The target is the antirestriction protein KlcA from Pseudomonadota.

Target sequence: MNINTVITRQLVDDEQRIEQTARLFGIHFPLRLEPAVYALAGKLSPDYNGGYWEFYTLSNGGFYMAPYADQDFQVICHNGYAGDLSADALGITVCLYAYSHLSFSDIAGFAETCAQQYHWLREYMLDHPEAQSILAAID

Starting minibinder sequence: DKEFFKQADKFAEEDPEGYAFLLEYVSAVAEANQLDISKDELKEQAKELLALLKLGNSDEVIKLYKPQ

A model of the two together, with the target as the first chain:
């Protein structure tokens, strides 16, 4: 158990996006994960209107993506959560929803990858400044 | 099937940037998995993927690349 380990974040450079996502998710990144993330962002936030997303790798093995935007986003979830999240917290929330959904897919290797990615991202977000809001949104 | 391949060639001609992106992606997947796949086969896979995405058949694309 590694209770004192800080999980760090690394921005994925634009020229490394295909290599890094292909390594982590294979072809399922552009065909399953990325579309699911964008669809969920639109479903959960009336303020989401597309745009550029930053990709991040985490030192524990995790990955997430978040809108590159200088704004907060209203978020309304099926579980009754309603609030505002930063672009970064929105990205974390949407990716946790996407990983959870995709972990139940019938694509066993990809489903297992998504389950592991959910765990790694959840571990990271517990120290996030908006952790309480993110936890409430995904509950 | 003959109509699908005609459409795949047409989509790649009409959207060369989308084709180039998918070709780079399938190449990166092959490299990451150390697969011995010819460039001609990678080009055909990229055209097929582009066509499936254009026609809204992403579930069929997933089946093609499902691990065995």

All structures and effects on binding are computed from a model's assessment of the interface, not measured.

## Variant 1

The predicted verdict on binder mutations E24->V/D59->Y is reduced binding. Each replaces an acidic side chain, in helices 2 and 4 respectively. Neither design can be placed reliably on the target, so contacts offer no explanation. The starting design remains the template, the best design so far.

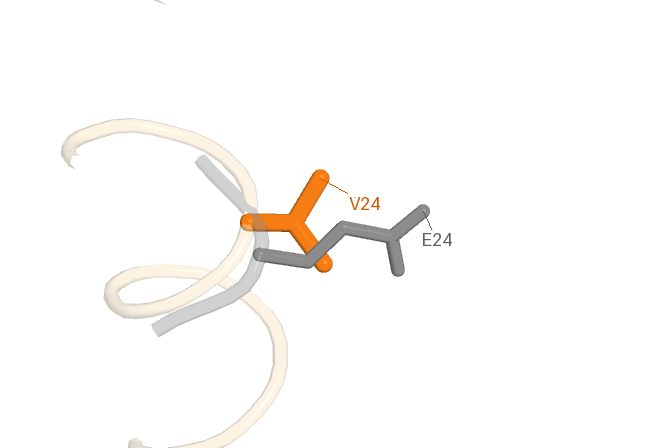
E24->V, with the old binder laid onto the new pose; close-ups show old side chains gray, new ones orange and target residues blue, though none is near enough here. In every panel, a dashed line is a polar contact in that particular model; some don't hold up in repeat predictions, and the text doesn't count them.

## Variant 2

Under L49->M/V61->I, the modelled interface becomes neither stronger nor weaker. These conservative mutations keep their sites in helices 3 and 4 hydrophobic. The binder's placement remains uncertain, and neither is retained.

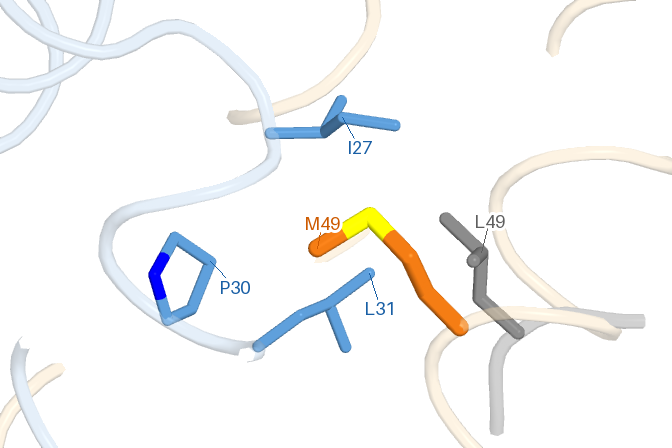
L49->M beside target I27, P30 and L31.

## Variant 3

The E31->K/Q45->W/G56->R/L64->Q variant is predicted to bind far more strongly than the template, and a defined pose emerges. In helix 4, Q64 rests against target Y38, Y52 and W53 and hydrogen-bonds to the backbone of target G51 and W53. Its amide can satisfy backbone polar groups, which leucine's side chain cannot.

In helix 3, R56 hydrogen-bonds to the backbone of target L31, although it lies near the similarly charged target R32. The binder's K31 and W45 make no persistent contact. Q64 is a plausible source of the gain, but its effect is not isolated. All four mutations enter the template.

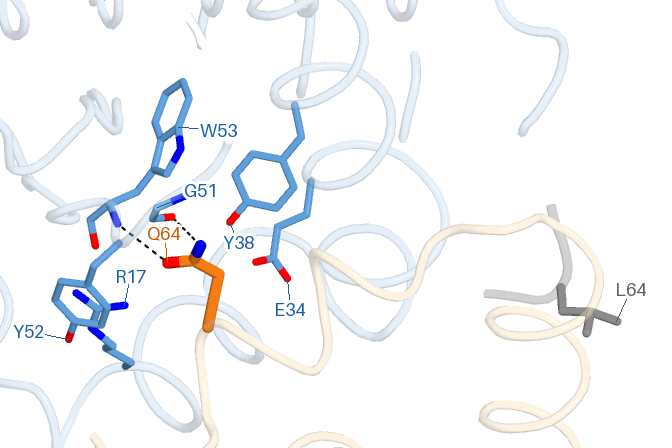
L64->Q with target Y38, G51, Y52 and W53, the old binder laid onto the new pose.

## Variant 4

For S58->A/E60->Q, predicted binding is lower. In helix 4, residue 58 still touches target P35, while residue 60 still meets target Y38 and hydrogen-bonds to target Y48. The lost hydroxyl or charge may matter, but these unchanged contacts do not explain the decline.

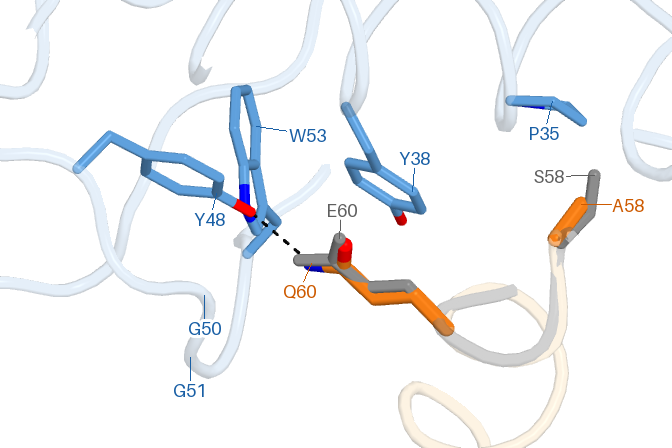
S58->A/E60->Q near target P35, Y38 and Y48.

## Variant 5

The computed verdict on N33->E/L49->M is improved binding. In helix 2, E33 grazes target G26, whereas asparagine had no lasting contact. M49 covers target I27 and L31 as leucine did, and binder Y25 loses hydrogen bonds to the backbone of target T21 and G26.

Flexible methionine may fit this hydrophobic patch better once the binder has a defined pose, which variant 2 lacked, but the contacts leave the cause open. Both mutations join the template.

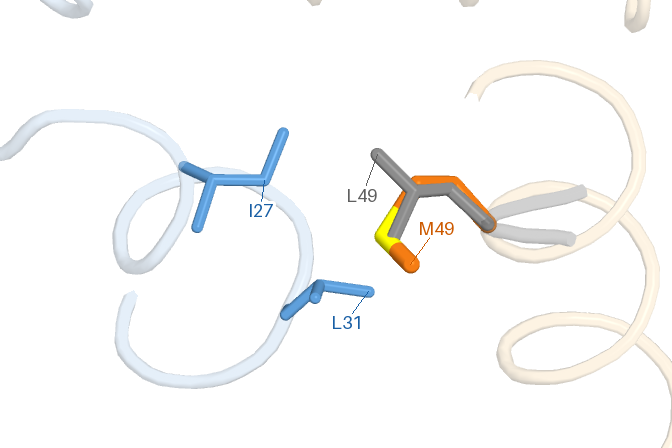
L49->M beside target I27 and L31.

## Variant 6

Under F4->L/L50->F/R56->G/Q64->F, the interface is expected to become much weaker. F64 loses glutamine's aromatic neighbours and backbone hydrogen bonds, the pose shifts, and binder W45, S58 and E60 lose packing against the target. Glycine removes the positive charge near target R32 but may destabilize helix 3. Binder positions 4 and 50 form no stable contact before or after.

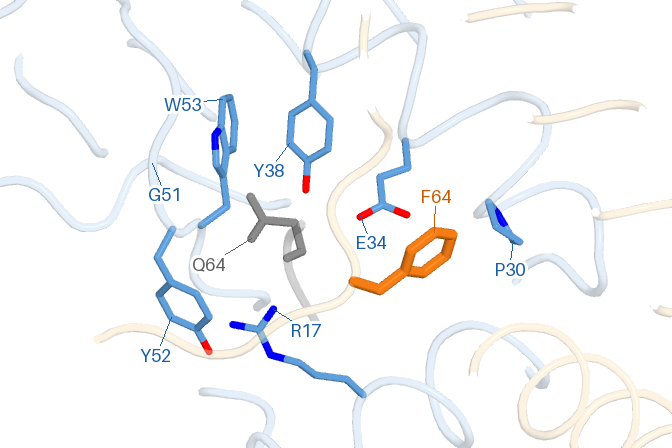
Q64->F with target Y38, G51, Y52 and W53.

## Variant 7

In the model, the V29->L/K47->V/E60->V/Q64->F variant binds far less strongly than the template. Binder L29 preserves contact with target G26 and I27, and position 47 stays uninvolved. V60 keeps target Y38 but loses the hydrogen bond to target Y48, while F64 meets only target G50. Losing polar anchors on helix 4 probably outweighs the contacts that binder Y25 gains.

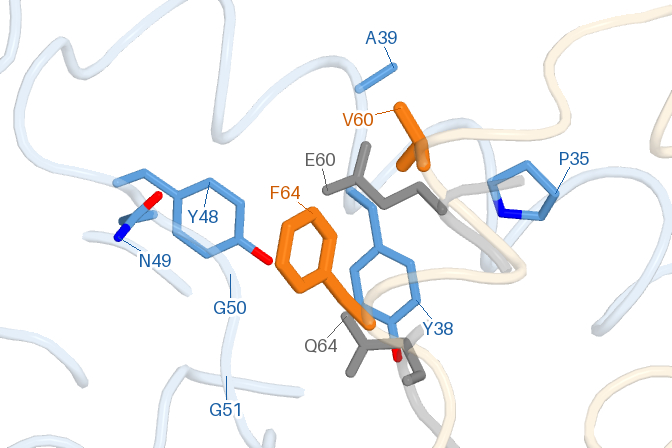
E60->V/Q64->F near target Y38, Y48 and G50, the old binder laid onto the new pose.

## Variant 8

For Y25->H/E60->F, computed binding is much lower. The smaller histidine in helix 2 retains most of tyrosine's packing, but loses target I27 and exchanges hydrogen bonds with target T21 and A22 for bonding to the target G26 backbone. F60 abandons target Y38 and Y48. The binder shifts, and its V61 and Q64 also lose contacts, suggesting disruption along helix 4.

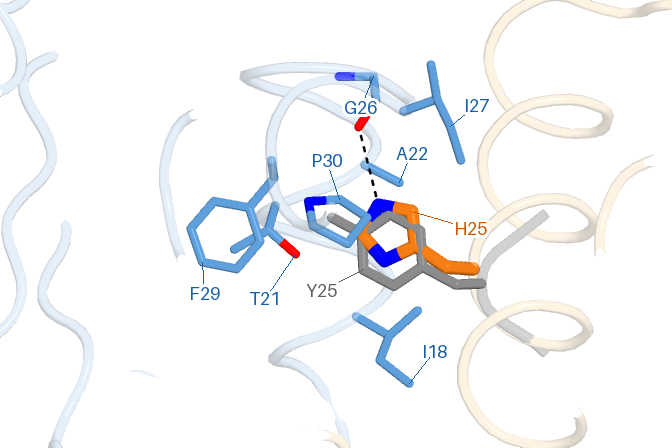
Y25->H among target I18, T21, A22, G26 and F29.

## Variant 9

The predicted verdict on E24->R/Y25->P/L52->M/S58->K is greatly reduced binding, with no reliable pose remaining. In the template, E24 touches target I18, Y25 nestles among target I18, T21, A22, I27, F29 and P30, L52 skims target L31, and S58 meets target P35. Proline removes the aromatic ring and may distort helix 2, although the charge changes could also contribute.

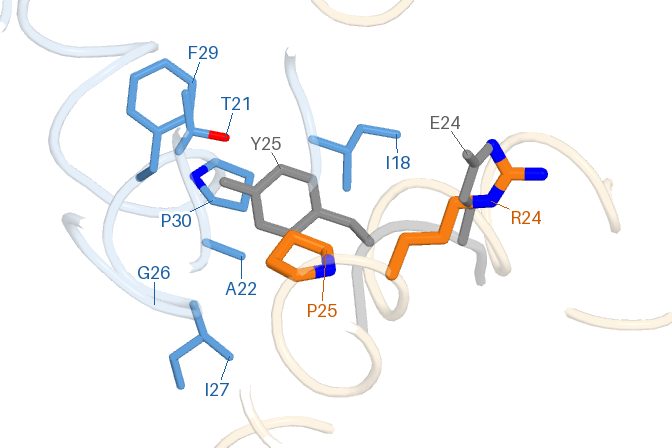
E24->R/Y25->P with target I18, T21, F29 and P30.

## Variant 10

Under L52->I/E60->K/V61->F/Q64->D, the modelled interface becomes weaker. K60 and D64 both disengage, giving up hydrogen bonds to target Y48, G51 and W53. The bulkier F61 keeps target P30, E34 and Y38 but loses P35, while binder residue 52 remains marginal. The cost therefore probably lies in helix 4.

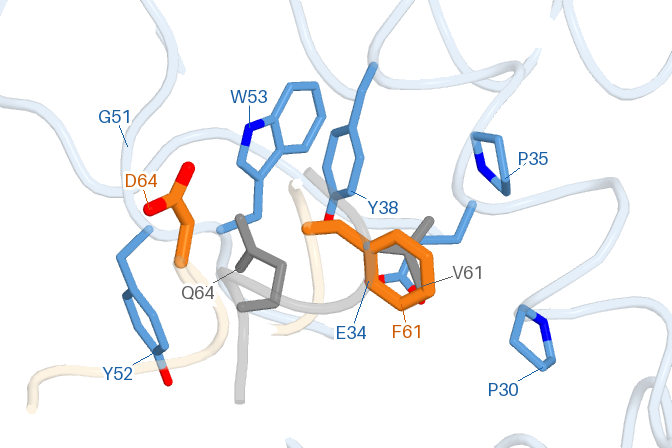
V61->F/Q64->D near target P30, E34, Y38 and W53.

## Variant 11

The I37->P/D59->K variant is expected to bind less strongly than the template. Neither binder position engages the target consistently, before or after, so contacts do not account for the result. Proline may constrain its loop, and the charge reversal may affect helix 4 indirectly.

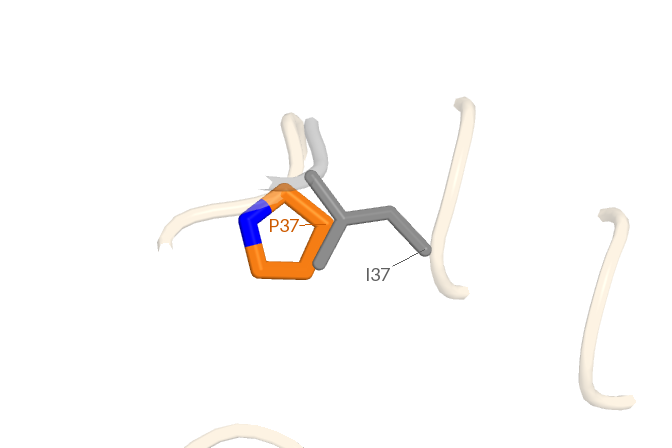
I37->P, with no target residue close enough to draw.

## Variant 12

For Q7->I/L22->F, predicted binding is lower. In helix 2, F22 reaches target I27, P30 and L31, where leucine had no regular partner, and binder F21 and L52 also gain packing. Position 7 in helix 1 stays uninvolved. The contacts do not explain the loss, but they show that added hydrophobic contact need not improve a design.

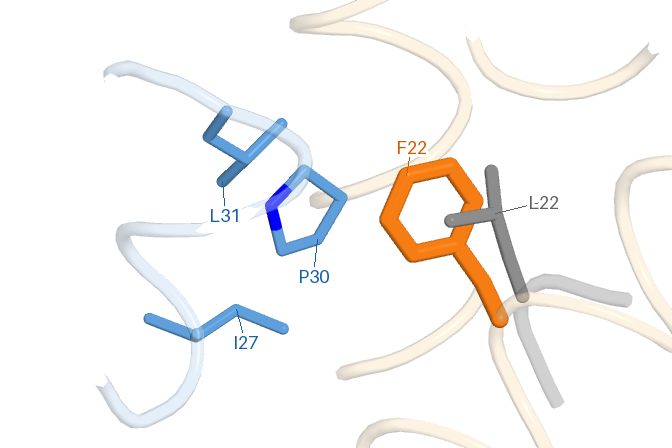
L22->F beside target I27, P30 and L31.

## Variant 13

The computed verdict on L22->F/M49->L/R56->G/Q64->M is sharply reduced binding. M64 still lies against target Y38, Y52 and W53 and gains a backbone hydrogen bond to target R17, but loses glutamine's bonds to the target backbone. Packing alone may thus be insufficient here.

Other changes complicate this inference. L49 trades target L31 for P30, F22 and G56 have no lasting contacts, and binder Y25 and L53 lose packing, although binder E48 gains a salt bridge with target R32.

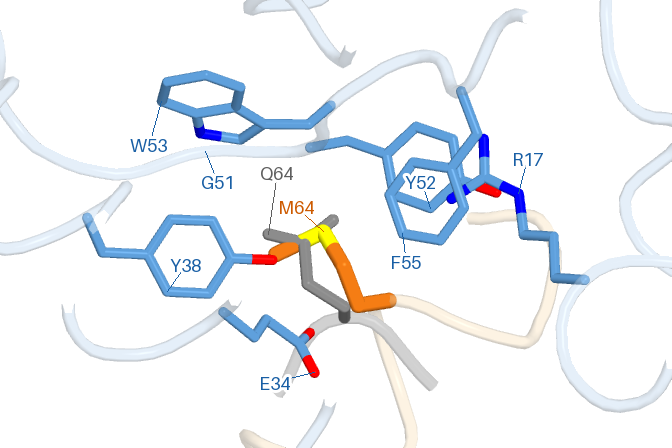
Q64->M with target R17, Y38, Y52 and W53.

## Variant 14

Under M49->E/Y65->F, the interface is predicted to become much weaker. E49 remains against target I27 and L31, placing a carboxylate on a hydrophobic surface, where shedding water is probably costly. F65 lacks tyrosine's hydroxyl and loses contact with target I18. Binder V29, W45 and S58 also lose packing, and either mutation could be responsible.

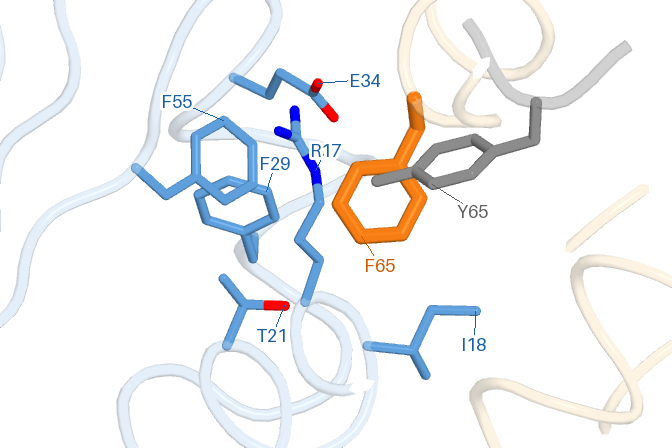
Y65->F near target R17, I18 and E34, the old binder laid onto the new pose.

## Variant 15

In the model, the V26->Y/E60->L variant binds far less strongly than the template. In helix 2, Y26 presses against target I27, which valine only brushed. L60 leaves target Y38 and Y48 for E34, and the pose changes. Both the added bulk and the lost hydrogen bond to target Y48 could drive this rearrangement.

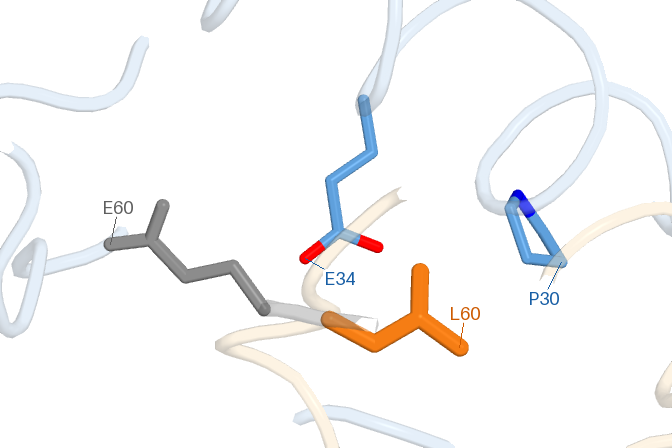
E60->L with target P30 and E34, the old binder laid onto the new pose.

## Variant 16

For L50->K/Q64->N, expected binding is much lower. N64 keeps an amide but is one methylene shorter, and it touches and hydrogen-bonds to target Y38 without reaching the backbone of target G51 and W53. Side-chain length therefore appears important. Binder position 50 has no sustained contact in either form, although lysine could disturb the fold around helix 3.

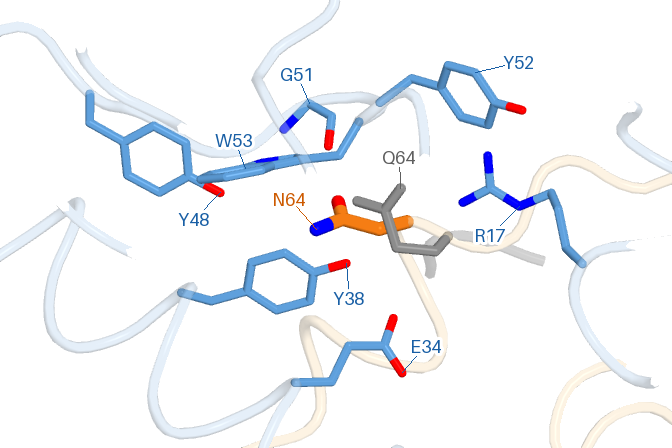
Q64->N with target Y38, G51, Y52 and W53.

## Variant 17

The predicted verdict on Y25->L/A28->W/L53->M/V61->E is greatly reduced binding, and the binder's placement becomes uncertain. L25 lacks tyrosine's ring and hydroxyl, while W28 adds bulk where alanine grazed target I18 and A22. M53 replaces a leucine touching target L31, and E61 introduces an acid where valine met target P30, E34, P35 and Y38. Lost packing, crowding and repulsion are all plausible causes.

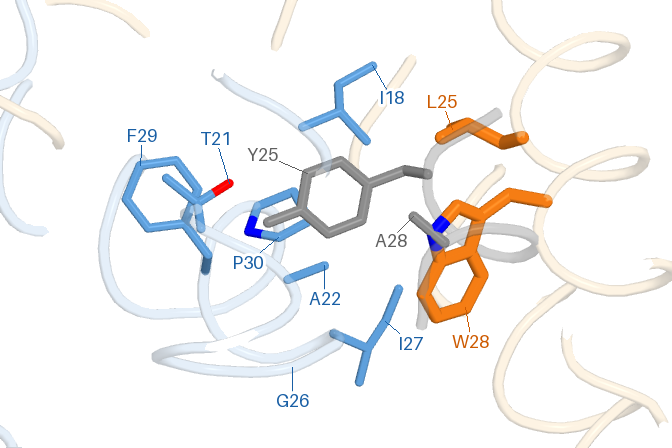
Y25->L/A28->W near target I18, A22 and F29, the variant laid onto the template's pose.

## The final design and the target's preferences

The best design is variant 5, predicted to bind far better than the start. It carries E31->K/N33->E/Q45->W/L49->M/G56->R/L64->Q.

Final sequence: DKEFFKQADKFAEEDPEGYAFLLEYVSAVAKAEQLDISKDELKEWAKEMLALLKLRNSDEVIKQYKPQ

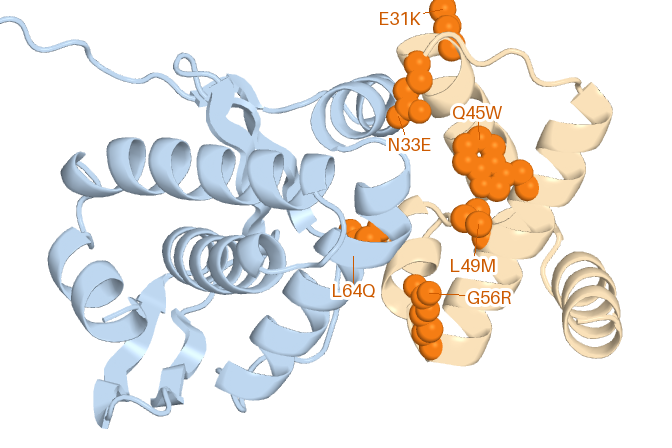
The final complex, with the target pale blue, the binder pale orange and side chains differing from the start as orange spheres.

Because every variant combines mutations, individual preferences remain inferences. On helix 2, the predictions favor tyrosine at 25, with its ring among target I18, I27, F29 and P30 and hydrogen bonds to target T21 and A22, supported by binder F21, E24 and V29. On helix 3, they favor hydrophobic side chains, here W45, M49 and L53, over the patch formed by target I27 and L31.

On helix 4, they favor glutamate at 60 for target Y38 and Y48, compact valine at 61, and glutamine at 64, long and polar enough to bond with the backbone of target G51 and W53. Binder S58 and Y65 add contacts with target P35 and I18, respectively. The predictions argue against replacing binder Y25, E60 or Q64, placing acids at 49 or 61, introducing proline or glycine into the contacting helices, and adding bulk merely to enlarge the interface.